A nanobody against a DUF6898 domain protein

The starting design is a nanobody that meets its target, a DUF6898 domain-containing protein from Novispirillaceae, with its CDR loops and one face of its framework. No binding measurements enter this account: every structure and outcome is a prediction.

Target sequence: MELVVGKACMVAPSSDEVLFEIRILGNSAQVSAIHVPTNTEVKVVCPAALPAALMQKAALRRLLWVLGRPKRP

Starting nanobody: QVQLVESGGGSVQAGGSLRLSCAASGYTSSNYVMAWFRQAPGKGDERVAVILLSFGVTNYADSVKGRFTISQDNAKNTVYLQMNSLKPEDTALYYCASTTLSSSTPDFQNWGQGTQVTVSS

A model of the two together, with the target as the first chain:
Amino acid sequence: MELVVGKACMVAPSSDEVLFEIRILGNSAQVSAIHVPTNTEVKVVCPAALPAALMQKAALRRLLWVLGRPKRP
Amino acid sequence: QVQLVESGGGSVQAGGSLRLSCAASGYTSSNYVMAWFRQAPGKGDERVAVILLSFGVTNYADSVKGRFTISQDNAKNTVYLQMNSLKPEDTALYYCASTTLSSSTPDFQNWGQGTQVTVSS
């Protein structure tokens, strides 16, 4: 169970690989996803009323695109 | 040892549909990212669609949004690419790739051989 309190909430779903931070700023939320093994961070902006699970999904969608860059050996 | 085998390619007229499959073997964990790439003659690789298997989170290239859908079979290590409203510019070698969220590099580490898709006008 994840609790979002007015400022920031660190959430580590599934494993140690991805951490989330949700910052509520008035009617908006800044959502960060940090991919720990590569030290890659992405940020998205969501409506503050969006359920936290959907906020995390939005950040994951952005992270997914950043991480999986094409490179063939 | 992860191995990826694509199938479902072929020839189709513009406006048609195809479904590609990527069968994965050798997976031992659930934190895989699977992607479909394509390479048209004389062009570099284009990432078309991506899915994070454990969460079902997806993303797409702008060129295919609304026409292509990536999905997974929860009972098998198989990922699909449903391709609708195909256009001649979708003609390419389509191949799948995988990596894990545990990887310290951003590159895909496993690649399939590919399946040809040809769309005629």

Numbering runs sequentially along each chain, without an antibody scheme. CDR2 lies along the target helix bearing L60, R61, L64 and W65, CDR3 reaches target E17 and H35, and the framework meets the target's tail around P70 and R72. Each variant makes replacements in the nanobody's working design, the best so far.

L52->K alters a CDR2 leucine that rests against target L60 and L64. According to the prediction, this variant binds worse than the working design. It has no reliable modelled pose, but burying a charge between two leucines is a likely penalty.

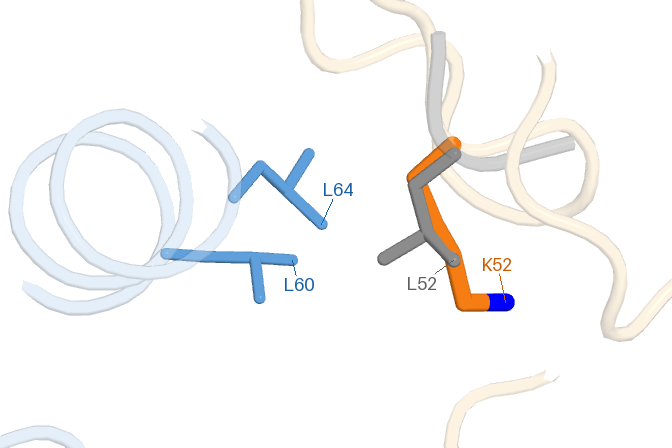
L52->K beside target L60 and L64, with the old side chain gray, the new one orange and target residues blue. Dashes in these pictures mark polar contacts in a single prediction; the description keeps to bonds found in a majority of the models.

L101->I changes a CDR3 leucine that touches target E17 and makes a backbone hydrogen bond to target H35. On a quick pass, it is predicted to hurt binding. The placement becomes uncertain; perhaps branching next to the backbone suits this spot poorly.

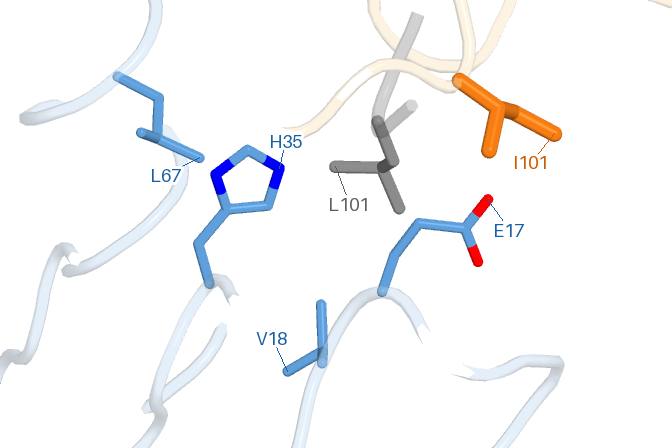
L101->I overlaid on the earlier pose, with target E17, V18, H35 and L67.

I51->L/L52->V pairs a CDR2 residue lacking steady contact with the leucine on target L60 and L64. As for this pair, the binder is expected to end up binding worse. No clear pose emerges. Valine may be too short to reach the helix, though either replacement could be responsible.

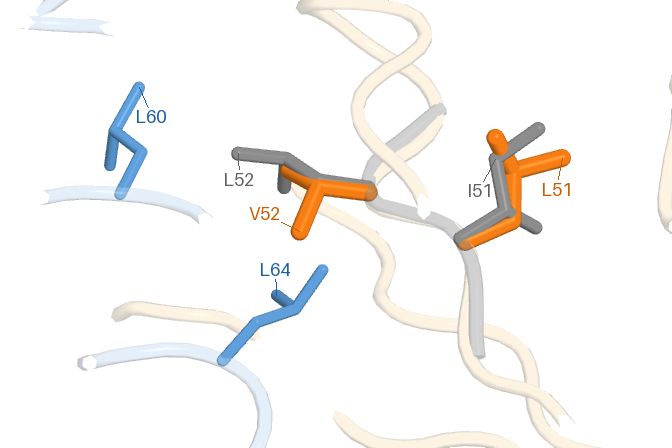
I51->L/L52->V overlaid on the earlier pose, with target L60 and L64.

L52->F/T58->Q changes that leucine again, plus a threonine whose backbone hydrogen-bonds to target R61. Against the target, this makes for an essentially unchanged binder in the model. F52 reaches target L60, L63, L64 and L67, and the binder's F55 gains target V18, while Q58 only grazes target R61 and L64. Wider hydrophobic contact may offset the lost bond. The starting design stays.

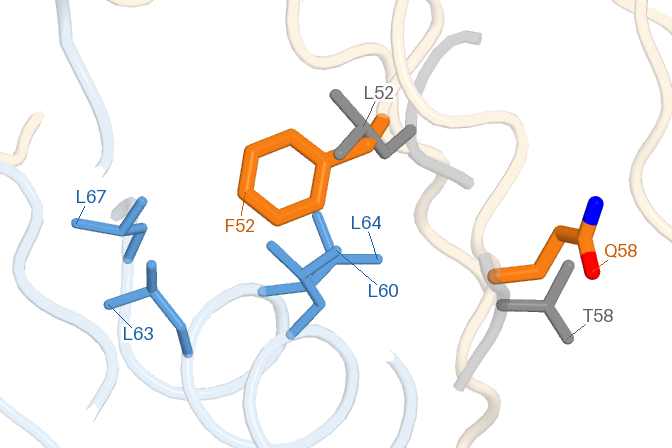
L52->F/T58->Q with target L60, L63, L64 and L67.

V57->L/P106->T replaces a CDR2 valine nestled among target K57, L60, R61 and L64, and a CDR3 proline that brushes target T38 and L67 through R69. The prediction has this variant binding worse than the working design. Its pose is unresolved. Leucine might fit the valine's niche badly, or losing proline might loosen CDR3.

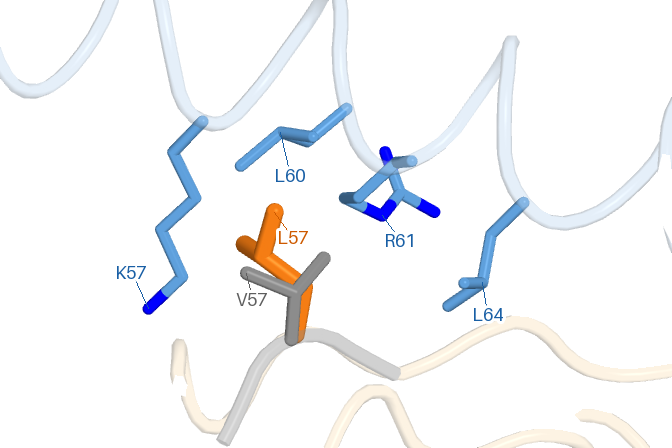
V57->L overlaid on the earlier pose, with target K57, L60, R61 and L64.

N31->E/F108->I changes a CDR1 asparagine lightly touching target S14, S15 and E17, and a CDR3 phenylalanine lying on target G68. At first pass, the pair seems to hurt predicted binding. There is no dependable pose. Glutamate could repel target E17, and isoleucine lacks a flat ring to lay over glycine.

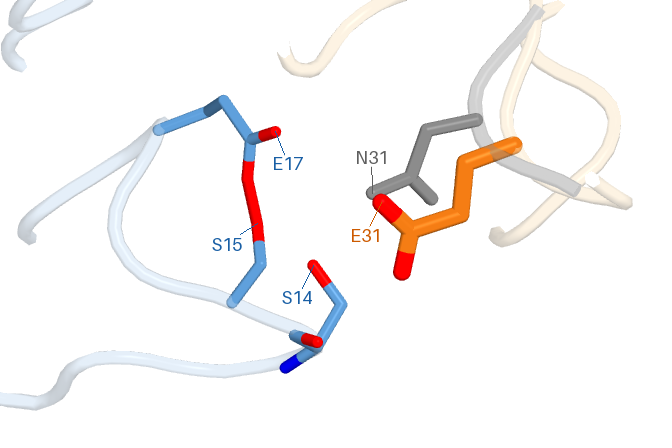
N31->E overlaid on the earlier pose, with target S14, S15 and E17.

V57->D/F108->V revisits the valine on the target helix and the ring over target G68. Here the binder ends up with weaker computed binding and no settled position. Both replacements remove nonpolar surface, which may matter more than any attraction between aspartate and target K57 or R61.

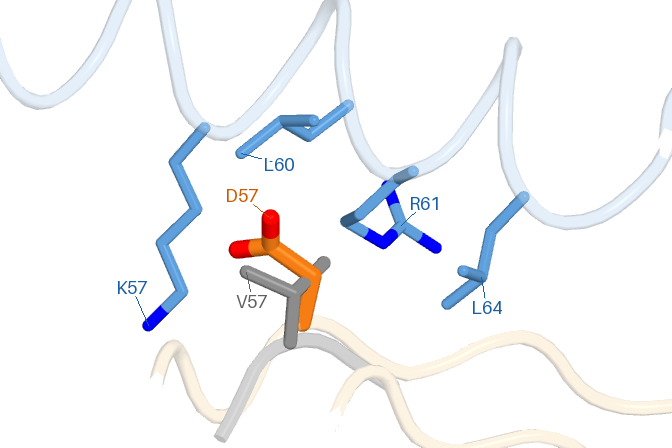
V57->D overlaid on the earlier pose, with target K57, L60, R61 and L64.

L101->Q/T105->Q changes the leucine by target E17 and H35, along with a CDR3 threonine that skims target T38. Together they make for a worse predicted binder. The model cannot place it with confidence, but glutamine may be too polar for position 101, near target V18 and L67.

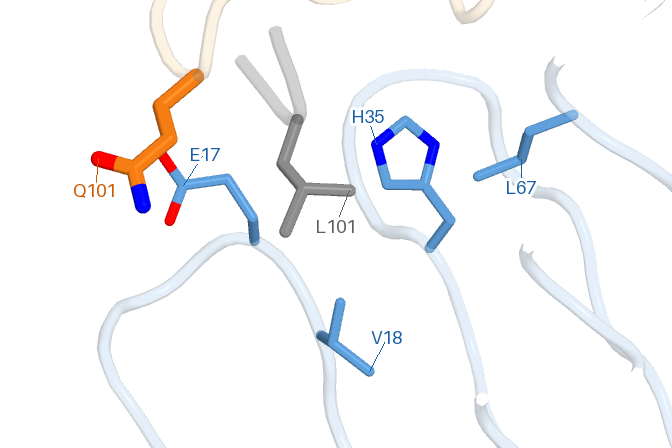
L101->Q overlaid on the earlier pose, with target E17, V18, H35 and L67.

D107->S/F108->D replaces a CDR3 aspartate salt-bridged to target K71 and the ring over target G68. According to the prediction, the variant binds worse. Its pose is doubtful, and shifting the acid along by one residue plausibly sacrifices both the charge pairing and the flat contact.

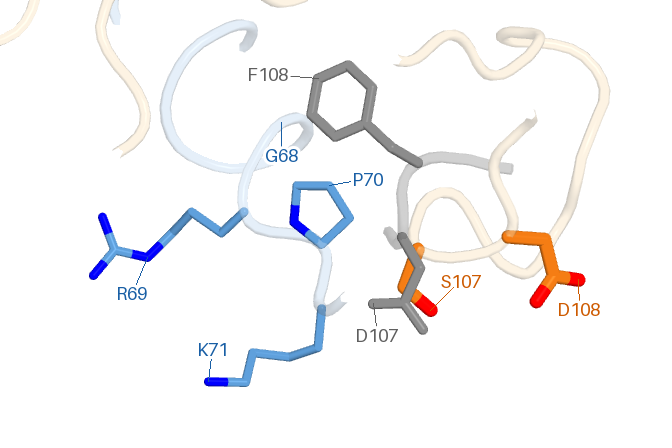
D107->S/F108->D with target G68, R69, P70 and K71.

N59->D alters a CDR2 asparagine that hydrogen-bonds to the backbone of target R61 and leans on target W65. A quick pass predicts that it hurts binding. No trustworthy pose results. Asparagine can donate a hydrogen bond to a backbone carbonyl and aspartate cannot, which may explain why so similar a shape falls short.

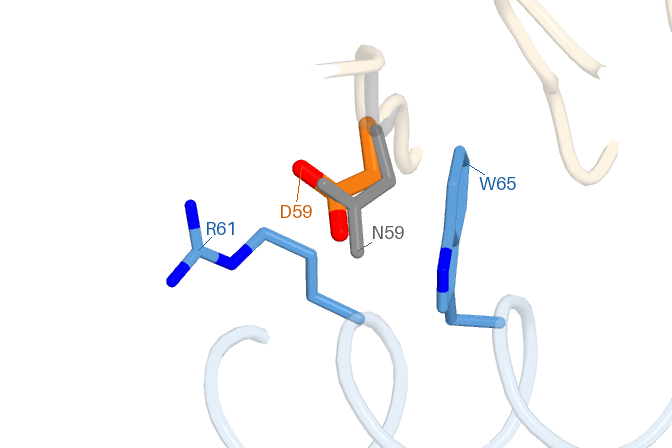
N59->D with target R61 and W65.

I51->L/N59->F changes the isoleucine without steady contact and the same asparagine at target R61 and W65. With these, the binder is expected to bind worse, and its placement is unclear. Phenylalanine cannot donate that bond either, although I51->L may share the blame.

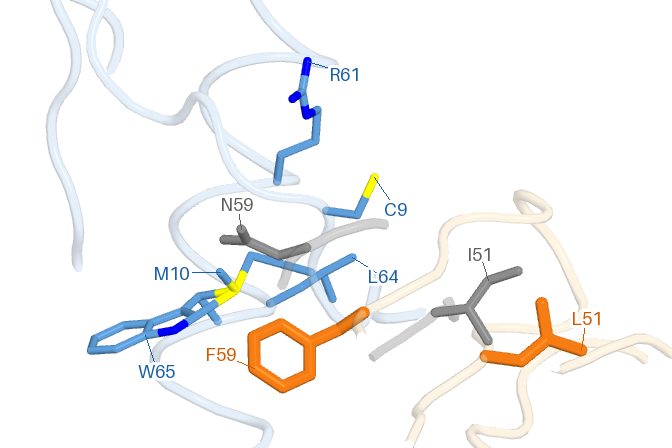
I51->L/N59->F with target C9, M10, R61, L64 and W65.

D107->E lengthens the acid paired with target K71. Against the target, it makes for a better predicted binder. E107 forms a salt bridge with target R69 while still touching target K71. The binder's F108 gains a backbone hydrogen bond with target R69, its S104 meets target P37, and its W111 meets target P73. The extra reach probably lets CDR3 settle more closely, and this becomes the working design.

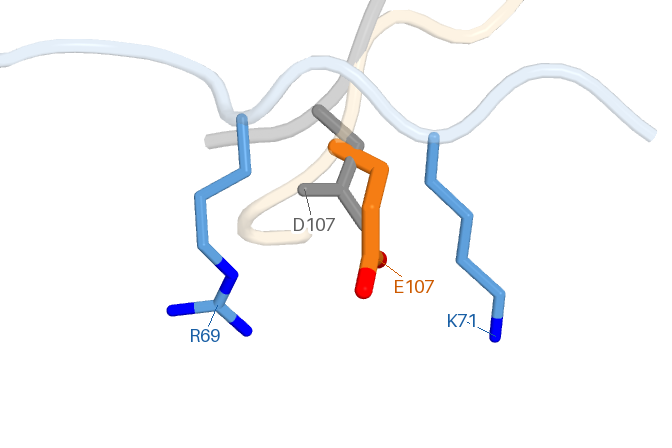
D107->E with target R69 and K71.

N31->R/S102->T changes two residues at target E17, which the asparagine grazes and the CDR3 serine rests against. By the prediction, this variant binds much like the working design. R31 forms a salt bridge with target E17 and T102 keeps its contact, but the binder's W111 loses a hydrogen bond to the backbone of target K71. An exposed salt bridge may add little, since water competes for both charges. Neither replacement is kept.

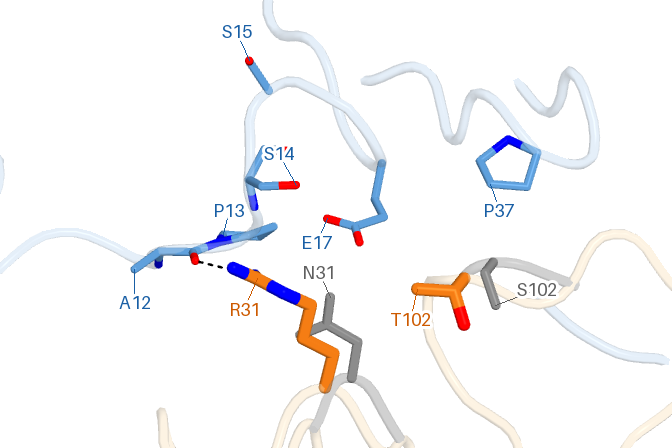
N31->R/S102->T with target A12, P13, S14, S15, E17 and P37.

V57->A/P106->V replaces the valine on the target helix and the proline, whose backbone now hydrogen-bonds with that of target R69. On a quick pass, this is predicted to hurt binding badly. No convincing pose remains. Alanine could leave a gap against the helix, while valine could let CDR3 lose its shape.

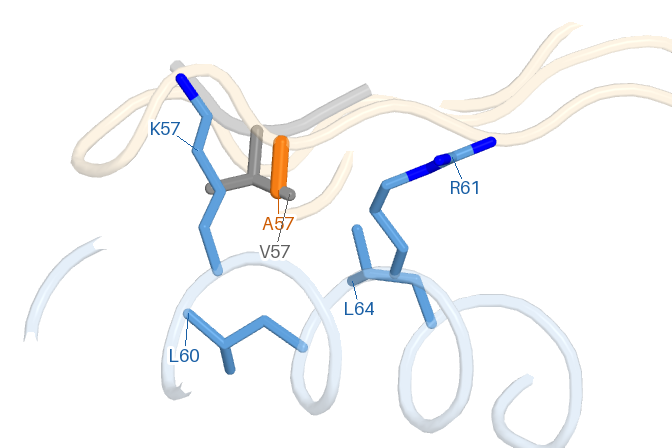
V57->A with target K57, L60, R61 and L64.

S102->G/E107->Y changes the serine against target E17 and the glutamate at target R69 and K71. As for this pair, the binder ends up with far weaker predicted binding and no secure pose. Tyrosine cannot make the salt bridge, and glycine may leave the loop too flexible.

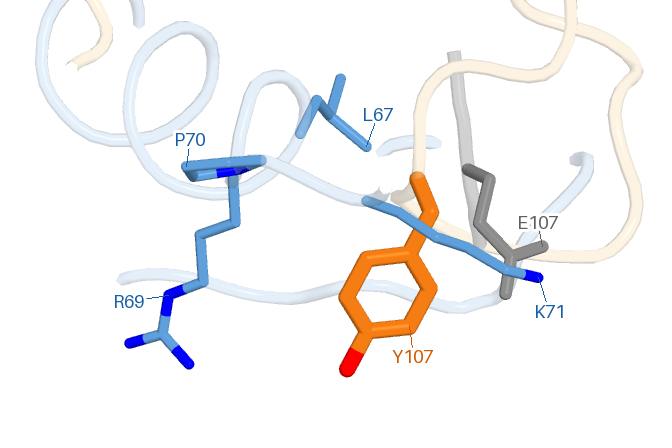
E107->Y with target L67, R69, P70 and K71.

T99->F/F108->Y changes a CDR3 threonine with no steady contact and the ring over target G68. In the model, they make for a better binder. F99 covers target L67 and G68, while Y108 retains the G68 contact and the backbone bond with target R69. In the framework, D45 loses touch with target P70 and R47 loses its bond to target G68. Added nonpolar contact plausibly outweighs these losses, though neither replacement is tested alone. Both join the working design.

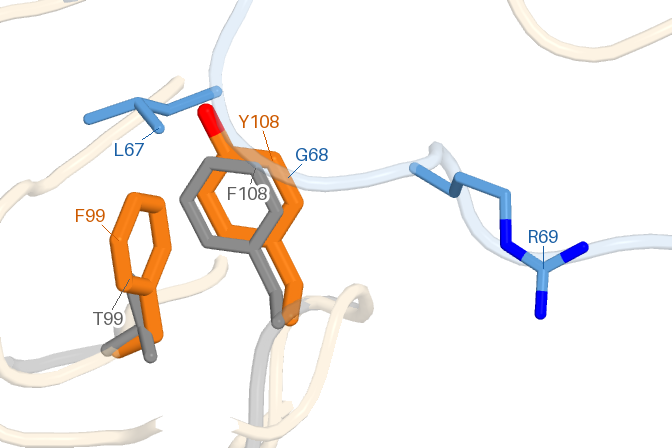
T99->F/F108->Y with target L67, G68 and R69.

F55->I/L101->F replaces a CDR2 phenylalanine, by now without steady contact, and the leucine by target E17 and H35. According to the prediction, this variant binds better than the working design. I55 meets target V11, and F101 spans target E17, V18, H35 and L67, keeping the backbone bond. The binder's V50 gains target L64, its P106 gains target T38, and its S102 hydrogen-bonds to target E17, while its L52 and V57 shed some helix contacts. A ring may fill the space at 101 better than leucine, isoleucine or glutamine, but the credit belongs to the pair, and both are carried forward.

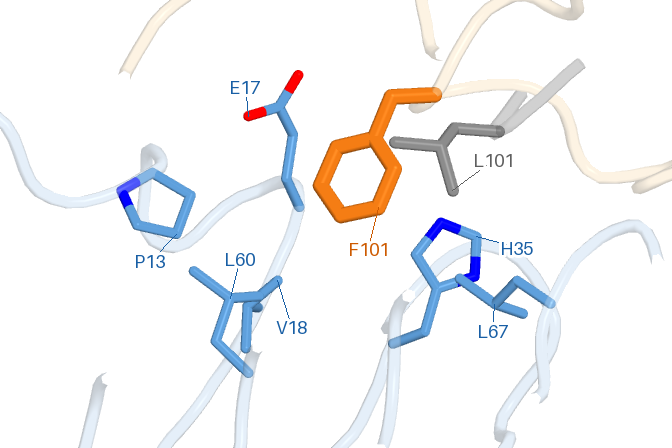
L101->F with target P13, E17, V18, H35, L60 and L67.

V33->I/T105->S changes a CDR1 valine against target L64 and a threonine that now has no steady contact. A quick pass finds the pair about neutral for predicted binding. I33 adds target L67, S105 brushes target T38, and a few contacts are gained elsewhere. However, the binder's F99 loses target L67, and its N31 and S102 lose hydrogen bonds to target E17. The gains and losses appear to cancel, so the working design stays.

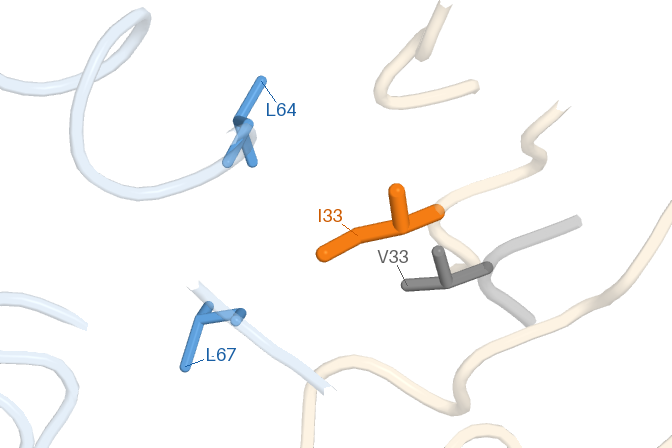
V33->I with target L64 and L67.

The best design overall carries F55->I/T99->F/L101->F/D107->E/F108->Y. It is predicted to bind far better than the starting design, with a confidently modelled interface.

Final nanobody: QVQLVESGGGSVQAGGSLRLSCAASGYTSSNYVMAWFRQAPGKGDERVAVILLSIGVTNYADSVKGRFTISQDNAKNTVYLQMNSLKPEDTALYYCASFTFSSSTPEYQNWGQGTQVTVSS

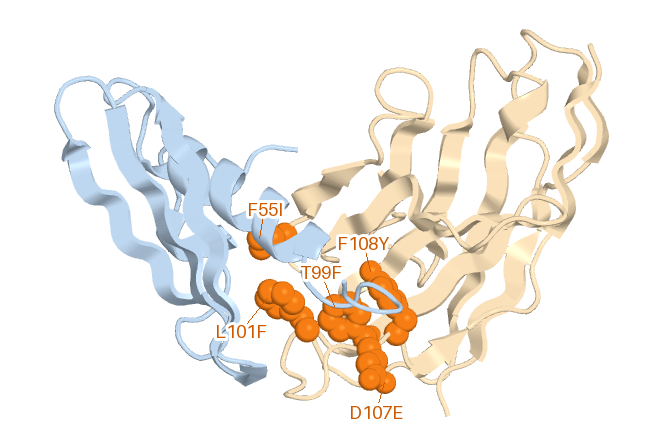
The final complex, target pale blue and binder pale orange, with side chains that differ from the start as orange spheres.

The predictions favor nonpolar cover for the target helix from L60 to W65, supplied by the binder's V33, V50, L52 and V57. Position 52 appears to want leucine or a larger hydrophobe, and no variant replacing V57 matches valine, though each has a second change. The binder's R47 and N59 add hydrogen bonds to the target backbone, and 59 seems to need its donor.

In CDR3, the favored design has aromatic rings at 99, 101 and 108, covering target V18, H35, L67 and G68, with small polar residues at 102 and at CDR1 position 31 facing target E17. Isoleucine at 55 reaches target V11. Glutamate is favored at 107, near the target's basic tail, although its salt bridge is not among the final model's contacts.

The predictions argue against charge at 52 or 57, acids at 31 or 59, and isoleucine or glutamine at 101. They also disfavor giving up the proline at 106, the acid at 107 or the ring at 108. Many of these warnings rest on paired replacements, and the clearest, from single ones, concern L52->K, L101->I and N59->D.